Mutations in a minibinder against a Flavobacterium DUF2383 domain-containing protein

The binder covered a largely helical surface of the target, a DUF2383 domain-containing protein from Flavobacterium, where aliphatic and aromatic side chains lay beside acidic ones. The 67-residue minibinder met it with two helices. All structures and binding effects described here were predicted by computation, not measured.

Target sequence: MMNKEKSIVVLNNLLEINNERIEIYETAKKVTEENDLKDLFSEFQKTSAIFKSELVEELQKMGVVPVDVARNNSLLVRLWINFKAKLIGQDREDILNTLEYNEFVAIKSYKDTLSDNLDHLTAELHIMLKSQQLLLTAHHDKVKKLGDLMLS

Starting binder sequence: EELTRAELEVELNRAKRPRMFFIFQRKDIRRRGRGDDERSREVLRSIDAILRQLEKLIRELEEKLKQ

A model of the two together, with the target as the first chain:
Amino acid sequence: MMNKEKSIVVLNNLLEINNERIEIYETAKKVTEENDLKDLFSEFQKTSAIFKSELVEELQKMGVVPVDVARNNSLLVRLWINFKAKLIGQDREDILNTLEYNEFVAIKSYKDTLSDNLDHLTAELHIMLKSQQLLLTAHHDKVKKLGDLMLS
Amino acid sequence: EELTRAELEVELNRAKRPRMFFIFQRKDIRRRGRGDDERSREVLRSIDAILRQLEKLIRELEEKLKQ
Repeated sequence: MMNKEKSIVVLNNLLEINNERIEIYETAKKVTEENDLKDLFSEFQKTSAIFKSELVEELQKMGVVPVDVARNNSLLVRLWINFKAKLIGQDREDILNTLEYNEFVAIKSYKDTLSDNLDHLTAELHIMLKSQQLLLTAHHDKVKKLGDLMLS
Repeated sequence: EELTRAELEVELNRAKRPRMFFIFQRKDIRRRGRGDDERSREVLRSIDAILRQLEKLIRELEEKLKQ
């Protein structure tokens, strides 16, 4: 049986994950020199934009407006600024490793959110969110593979 | 200004992602470090300080959600 309140929290959490993804890949595009990476990062941004649209649509079906998280918490703002700044001046391998960590955290958040709320989501919603998670996993695997080439 | 319950839930989740990132980064440094250069120890101390601040924030948000 669906728990509407928990479903709304799930959708807003995943919406914010995709907001953060779009933002970090915008920074990564600005600091990387290589056009193949810029194209890959643009693909990831477009994917997250599509996911956001799907998440917003589900919130609208529930009669709610997405939560507008004011970015006012000073600790979280500082950590986010520092994380984006970490990309500046890094070479290809370091950029890819930083992005891999970020992708891993996003995927784990999806997995944990789905696992923790399995009996609170409709089957249709669960299938949609699982599909998003699997595509993010494919994106992580691309970034990891590119970053791991230096190890071999 | 007071956050709504929905805003508090989103803010709590916003705090949990950097906590997860730094926990994993700490584990990775310890696994690779074999633990002994001063630069690695300085990074680990910085991570631990960040984690303490995040844990405090998370506890505060959880308390507000109980109200």

Each design was made from, and compared with, the best one so far, the incumbent. All mutations were in the binder.

The first design, F24Y, added a hydroxyl to a ring that rested on target Phe104. It was judged a probable gain in affinity and became the incumbent. Tyr24 kept that contact, while binder Glu11 gained a hydrogen bond to the backbone of target Asn73 and packed against Leu76. The benefit may therefore have been indirect.

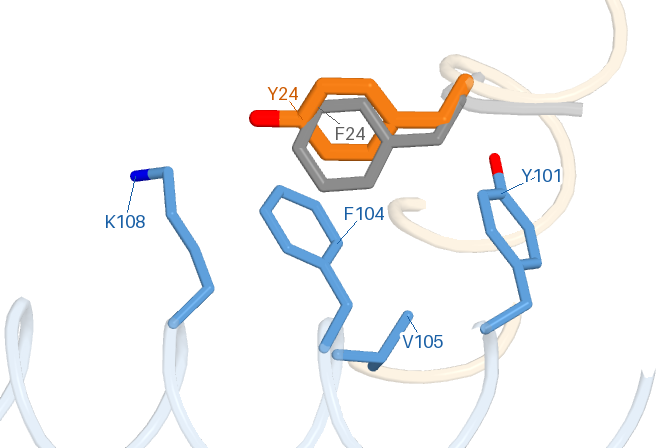
F24Y beside target Tyr101 and Phe104, with the old side chain gray, the new one orange and target residues blue. Throughout, dashed lines are the polar contacts of just the one model drawn; a bond that most other predictions lack is treated as absent in the text.

E9R, M20Q, L54M and L57I altered residues that touched, respectively, target Val9, Val105 and Lys108, Leu75 and Leu79, and Asn73 and Leu76. The predicted effect on binding was strongly negative. No reliable pose emerged, so the loss could not be traced to any one mutation.

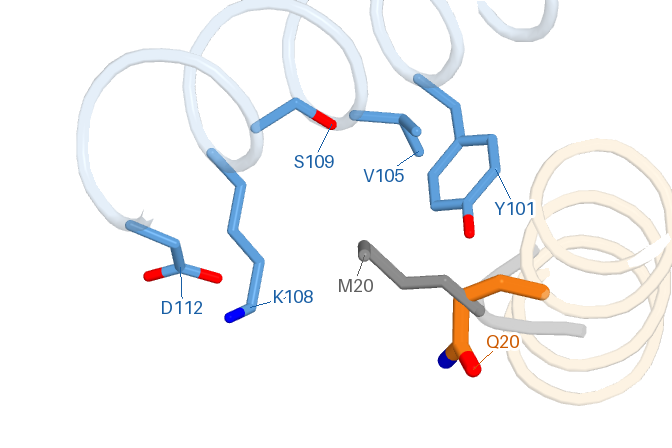
M20Q near target Val105 and Lys108.

R14Y and R17K replaced arginines salt-bridged to target Glu16 and Glu20, while F21I and Q53M changed residues lying on target Phe83 and Tyr101, and on Leu75. The binder was expected to bind far less tightly. Its placement was uncertain, but disruption of both salt bridges was a plausible cause.

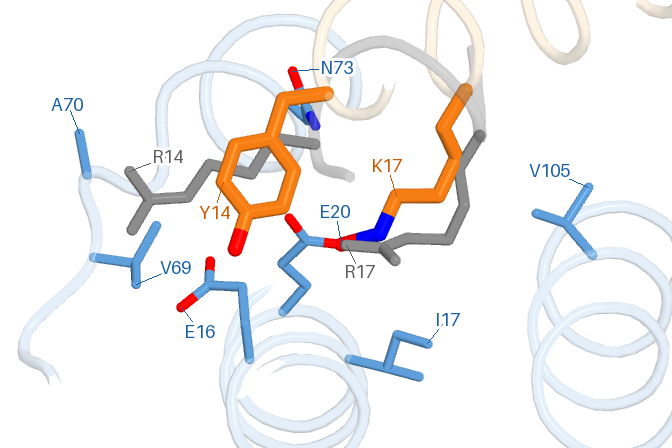
R14Y and R17K near target Glu16, Ile17 and Glu20.

N13M changed a residue that lay against the target's own Asn13. Modelled binding was about the same as for the incumbent, which was retained. Methionine made the same contact, suggesting that an amide was unnecessary here.

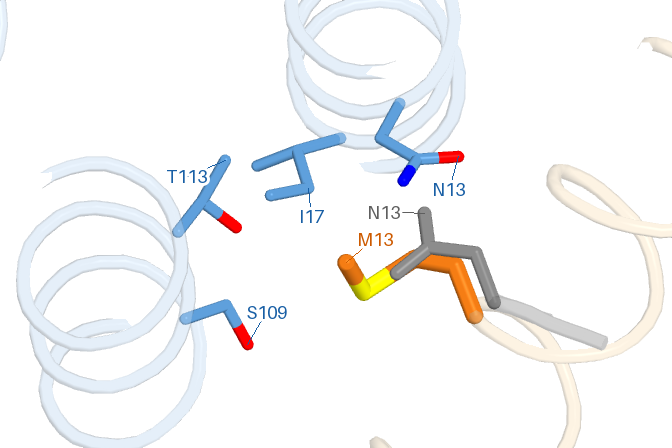
N13M beside target Asn13 and Ile17.

L3P altered a loop residue that grazed target Val69 and Asn72, and F21L replaced the ring on target Phe83 and Tyr101. The variant kept its predicted affinity and was not adopted. Pro3 made no lasting contact, while Leu21 additionally reached target Trp80 and Val105, without a net benefit.

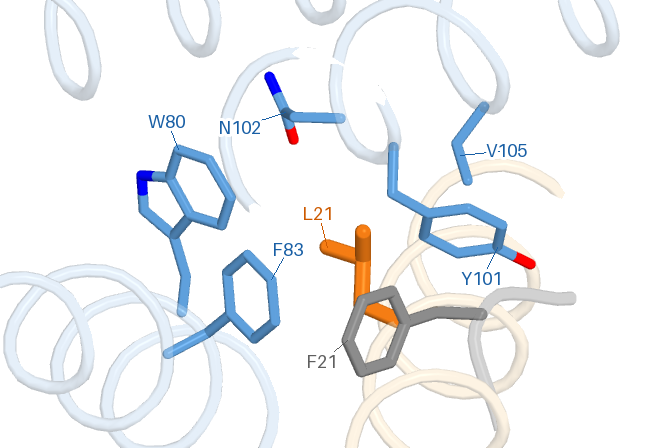
F21L among target Trp80, Phe83, Tyr101 and Val105.

Q25H replaced a glutamine that shared a backbone hydrogen bond with target Tyr101. Relative to the incumbent, the computed interaction was weaker. His25 found no stable partner, and binder Phe22 lost its contact with target Leu79, suggesting poorer seating of this stretch of helix.

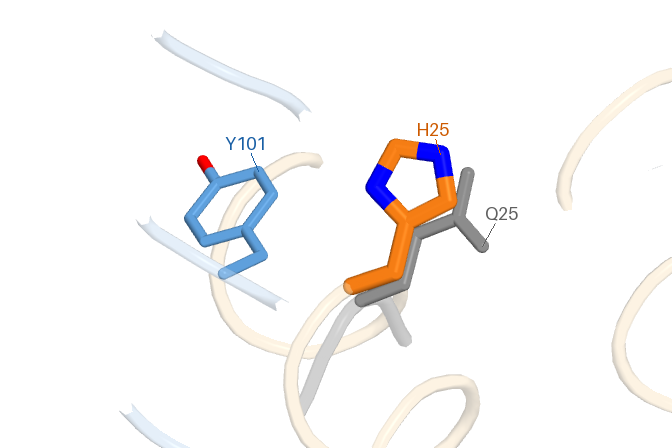
Q25H near target Tyr101.

F21N put a small polar residue in place of the phenylalanine on target Phe83 and Tyr101. The prediction was no real difference, and the incumbent stayed. Asn21 only brushed the pocket, so the aromatic ring had apparently contributed little net binding.

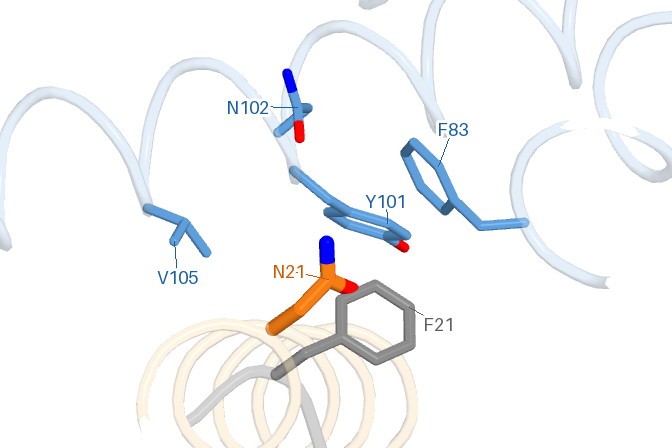
F21N near target Phe83, Tyr101 and Asn102.

L3V, R14N, F21T and Q53E were combined next. Binder Leu3 was peripheral, Arg14 bonded to target Glu16 and the Val69 backbone, Phe21 met target Phe83 and Tyr101, and Gln53 met target Leu75. The modelled effect was strongly negative. Asn14 still touched target Glu16 but formed neither bond, Thr21 kept only Phe83, and Glu53 stayed on Leu75. Since position 21 had tolerated a small polar residue, the missing arginine was a likelier cause.

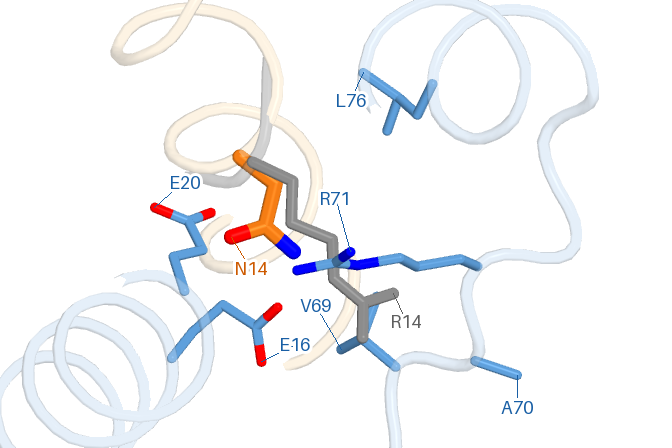
R14N near target Glu16, Glu20 and Val69.

R14I, Y24W, I50F and L54G changed the arginine paired with target Glu16, the tyrosine on target Phe104, and two second-helix residues on target Leu79, of which Leu54 also touched Leu75. The binder was expected to bind less tightly. In a shifted pose, Ile14 reached target Leu76 and Trp80, Trp24 moved to Asn97 and Tyr101, and Phe50 extended to Phe83 and Lys86. The added packing apparently could not offset the lost salt bridge and the near absence of contact at Gly54.

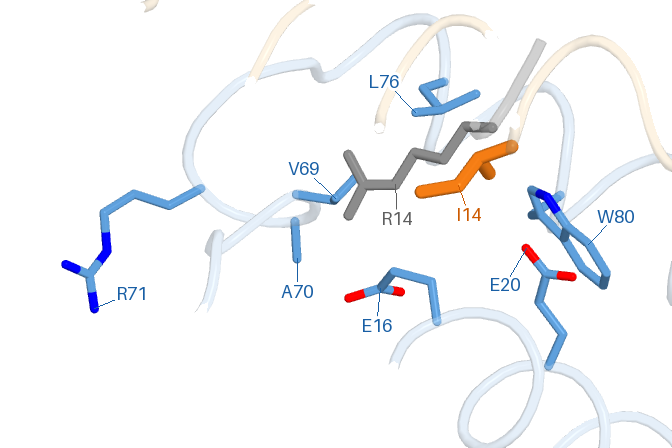
R14I near target Glu16, Leu76 and Trp80.

R17E, Q25M, Q53M and L57F altered residues contacting, respectively, target Glu20, Ile17 and Val105, Tyr101, Leu75, and Asn73 and Leu76. Predicted binding was much weaker than for the incumbent. No pose could be trusted, although a glutamate facing target Glu20 would be expected to turn attraction into repulsion.

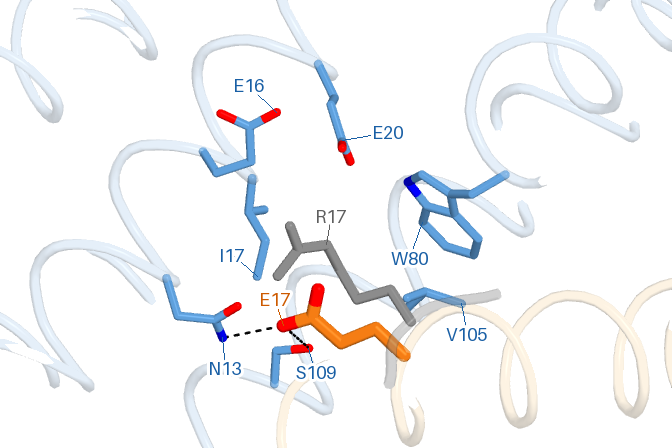
R17E near target Ile17, Glu20 and Val105.

A6W, V10P, F22W and Y24A replaced an alanine that skimmed target Val67, a valine packed against it, and the rings on target Leu79 and Phe104. The variant lost much of its computed affinity and had no dependable pose. Proline within the first helix may have distorted it, but no mutation was tested alone.

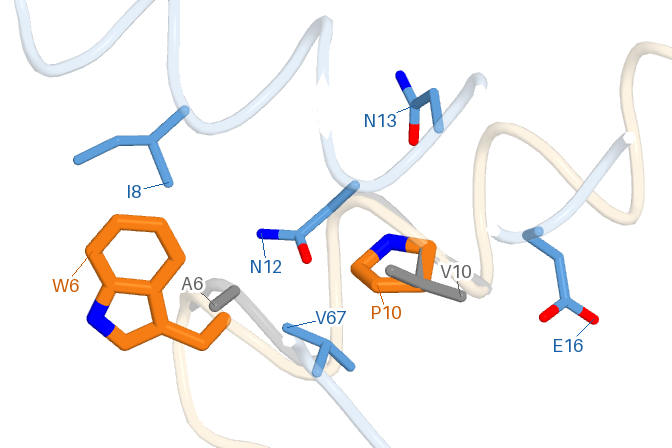
V10P and A6W near target Ile8, Asn12 and Val67, with the variant laid onto the earlier design's pose.

N13Q lengthened the residue on target Asn13, and R17H replaced the arginine that lay over target Ile17 and Val105 and paired with Glu20. The predicted interaction was far weaker, with no well-defined complex. Because position 13 had accepted methionine, suspicion fell on the histidine, which is shorter than arginine and mostly uncharged.

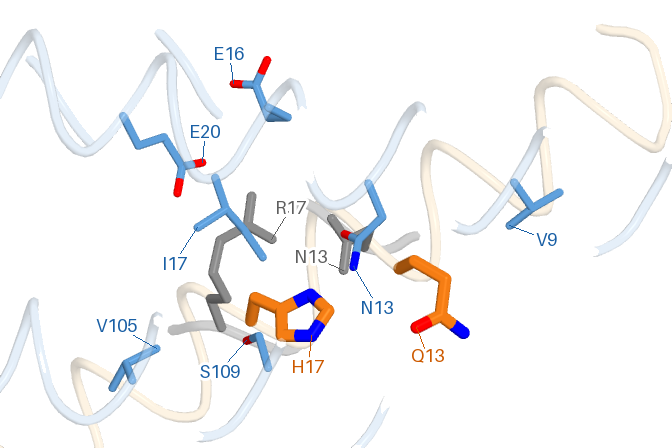
R17H and N13Q near target Asn13, Ile17 and Glu20.

V10N, E11D, F21L and Q25H changed residues contacting, respectively, target Val67, the Asn73 backbone and Leu76, Phe83 and Tyr101, and Tyr101. The result was a probable gain in affinity, and all four were carried forward. The pose shifted: Asn10 grazed target Asn12, Asp11 hydrogen-bonded to Asn73, Leu21 also reached Trp80 and Val105, and His25 packed on Lys86. Binder Arg17 gained a hydrogen bond to target Asn13. Neither F21L nor Q25H had helped earlier, so the gain presumably depended on the other mutations or on the combination.

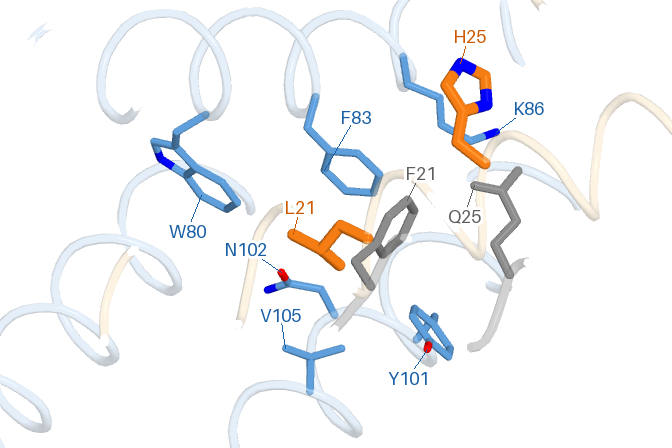
F21L and Q25H near target Trp80, Phe83, Lys86 and Tyr101.

A6I and P18F enlarged residues that made only glancing contact with target Val9 and Leu76. The predicted effect was positive, and this design became the incumbent. Ile6 packed against target Glu5, Ile8 and Val9, and Phe18 against Glu20, Leu76 and Trp80, while binder Arg14 gained a salt bridge to target Glu20. Both mutations probably buried hydrophobic surface, and removing proline may have steadied the helix, but their contributions were not separated.

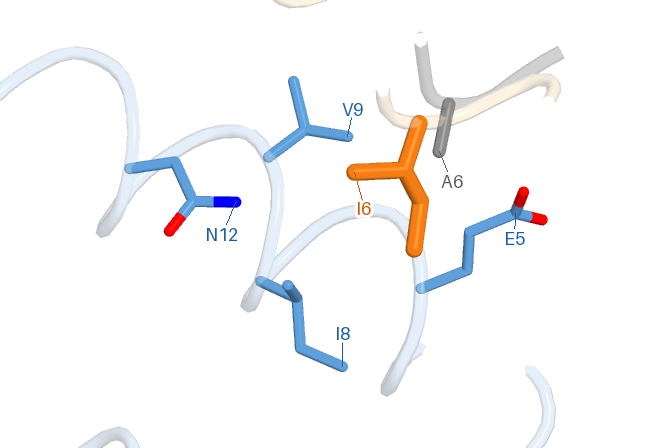
A6I beside target Glu5, Ile8 and Val9.

L3F, N13H, L21Q and F22L altered residues that grazed target Arg71, touched Asn13, filled the pocket around Trp80 and Tyr101, and covered Leu79 and Phe83, respectively. The binder was expected to bind far less tightly. Gln21 hydrogen-bonded to target Asn102 but left Trp80, Tyr101 and Val105, Leu22 left Leu79, and binder Phe18 slid off target Glu20 and Leu76. Given the earlier tolerance of Asn21, a collective loss of packing seemed likelier than polarity at position 21 alone.

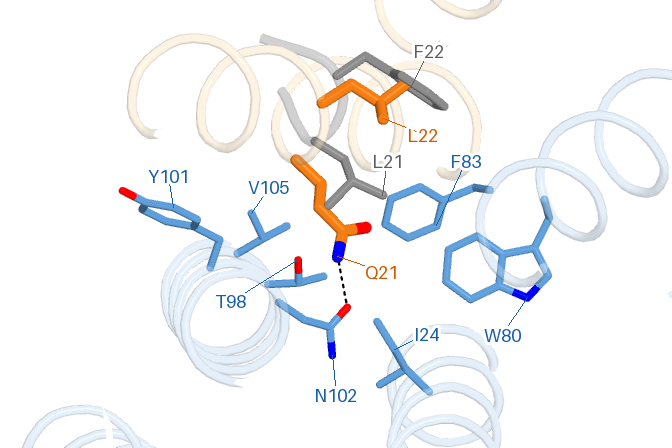
L21Q and F22L near target Trp80, Phe83 and Asn102.

E9A shortened a residue on target Val9, and R39K changed one with no persistent target contact. Modelled binding was about the same as for the incumbent, which stayed. Ala9 still touched target Val9 and Lys39 remained free, so the glutamate's charge appeared dispensable.

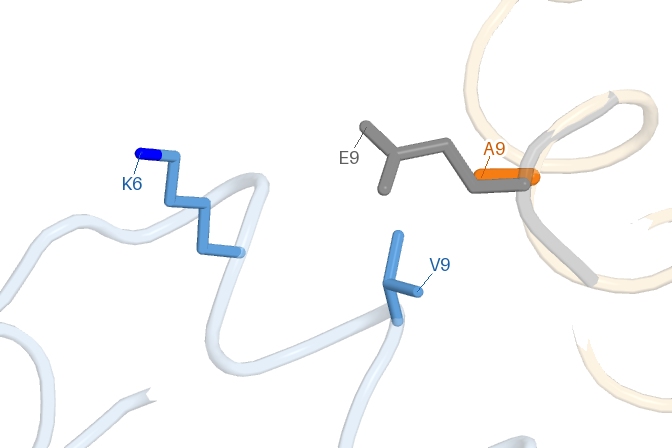
E9A near target Lys6 and Val9.

L3E, M20P, D28K and R32K came together. Binder Leu3 grazed target Arg71, Met20 rested on Val105 and Lys108, Asp28 touched Tyr101, and Arg32 bonded to Gln90, Asp94 and Thr98. The variant kept its predicted affinity and was not adopted. Pro20 made only slight contact, but Lys32 preserved the salt bridge to target Asp94 and Lys28 took over the hydrogen bonds to Gln90 and Thr98, which may have compensated.

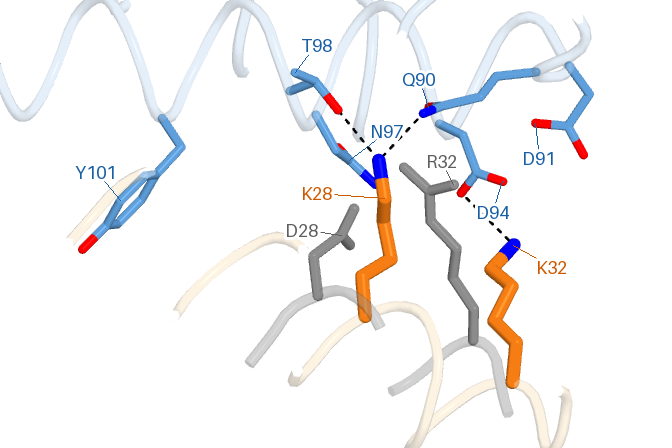
R32K and D28K near target Gln90, Asp94 and Thr98.

The best design overall carried A6I, V10N, E11D, P18F, F21L, F24Y and Q25H. It was predicted to bind far better than the starting binder, through a confidently modelled interface.

Final binder sequence: EELTRIELENDLNRAKRFRMLFIYHRKDIRRRGRGDDERSREVLRSIDAILRQLEKLIRELEEKLKQ

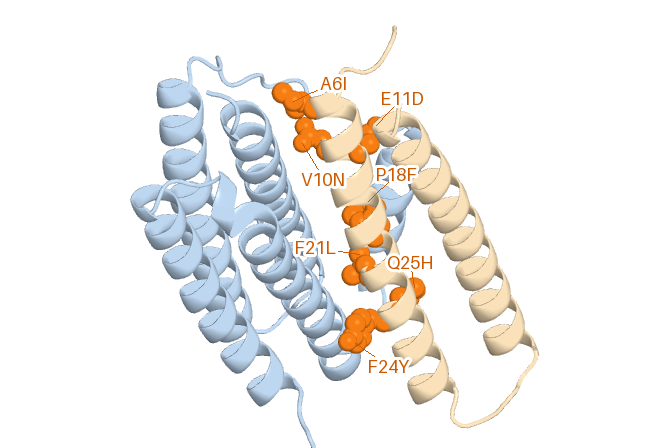
The final complex, with the target pale blue, the binder pale orange and side chains differing from the start as orange spheres.

The predictions favored arginines at binder positions 14 and 17, facing target Glu16 and Glu20. Every design that replaced either fared worse, although always with other mutations present. They also favored hydrophobic coverage by binder Ile6 on target Ile8 and Val9, Phe18 on Leu76 and Trp80, and Leu21 and Phe22 around Phe83, with Tyr24 on Phe104. Aliphatic residues at binder positions 50, 54 and 57 covered target Leu76 and Leu79, and a basic residue at 32 paired with target Asp94. Binder Asn10, Asp11 and His25 were favored only as a set with Leu21, and Q25H alone was detrimental. Positions 3, 9, 13, 20, 21, 28 and 39 each tolerated at least one substitution. The changes to avoid, on these predictions, were losing either central arginine, thinning several hydrophobic contacts at once and, more tentatively, placing proline at position 10.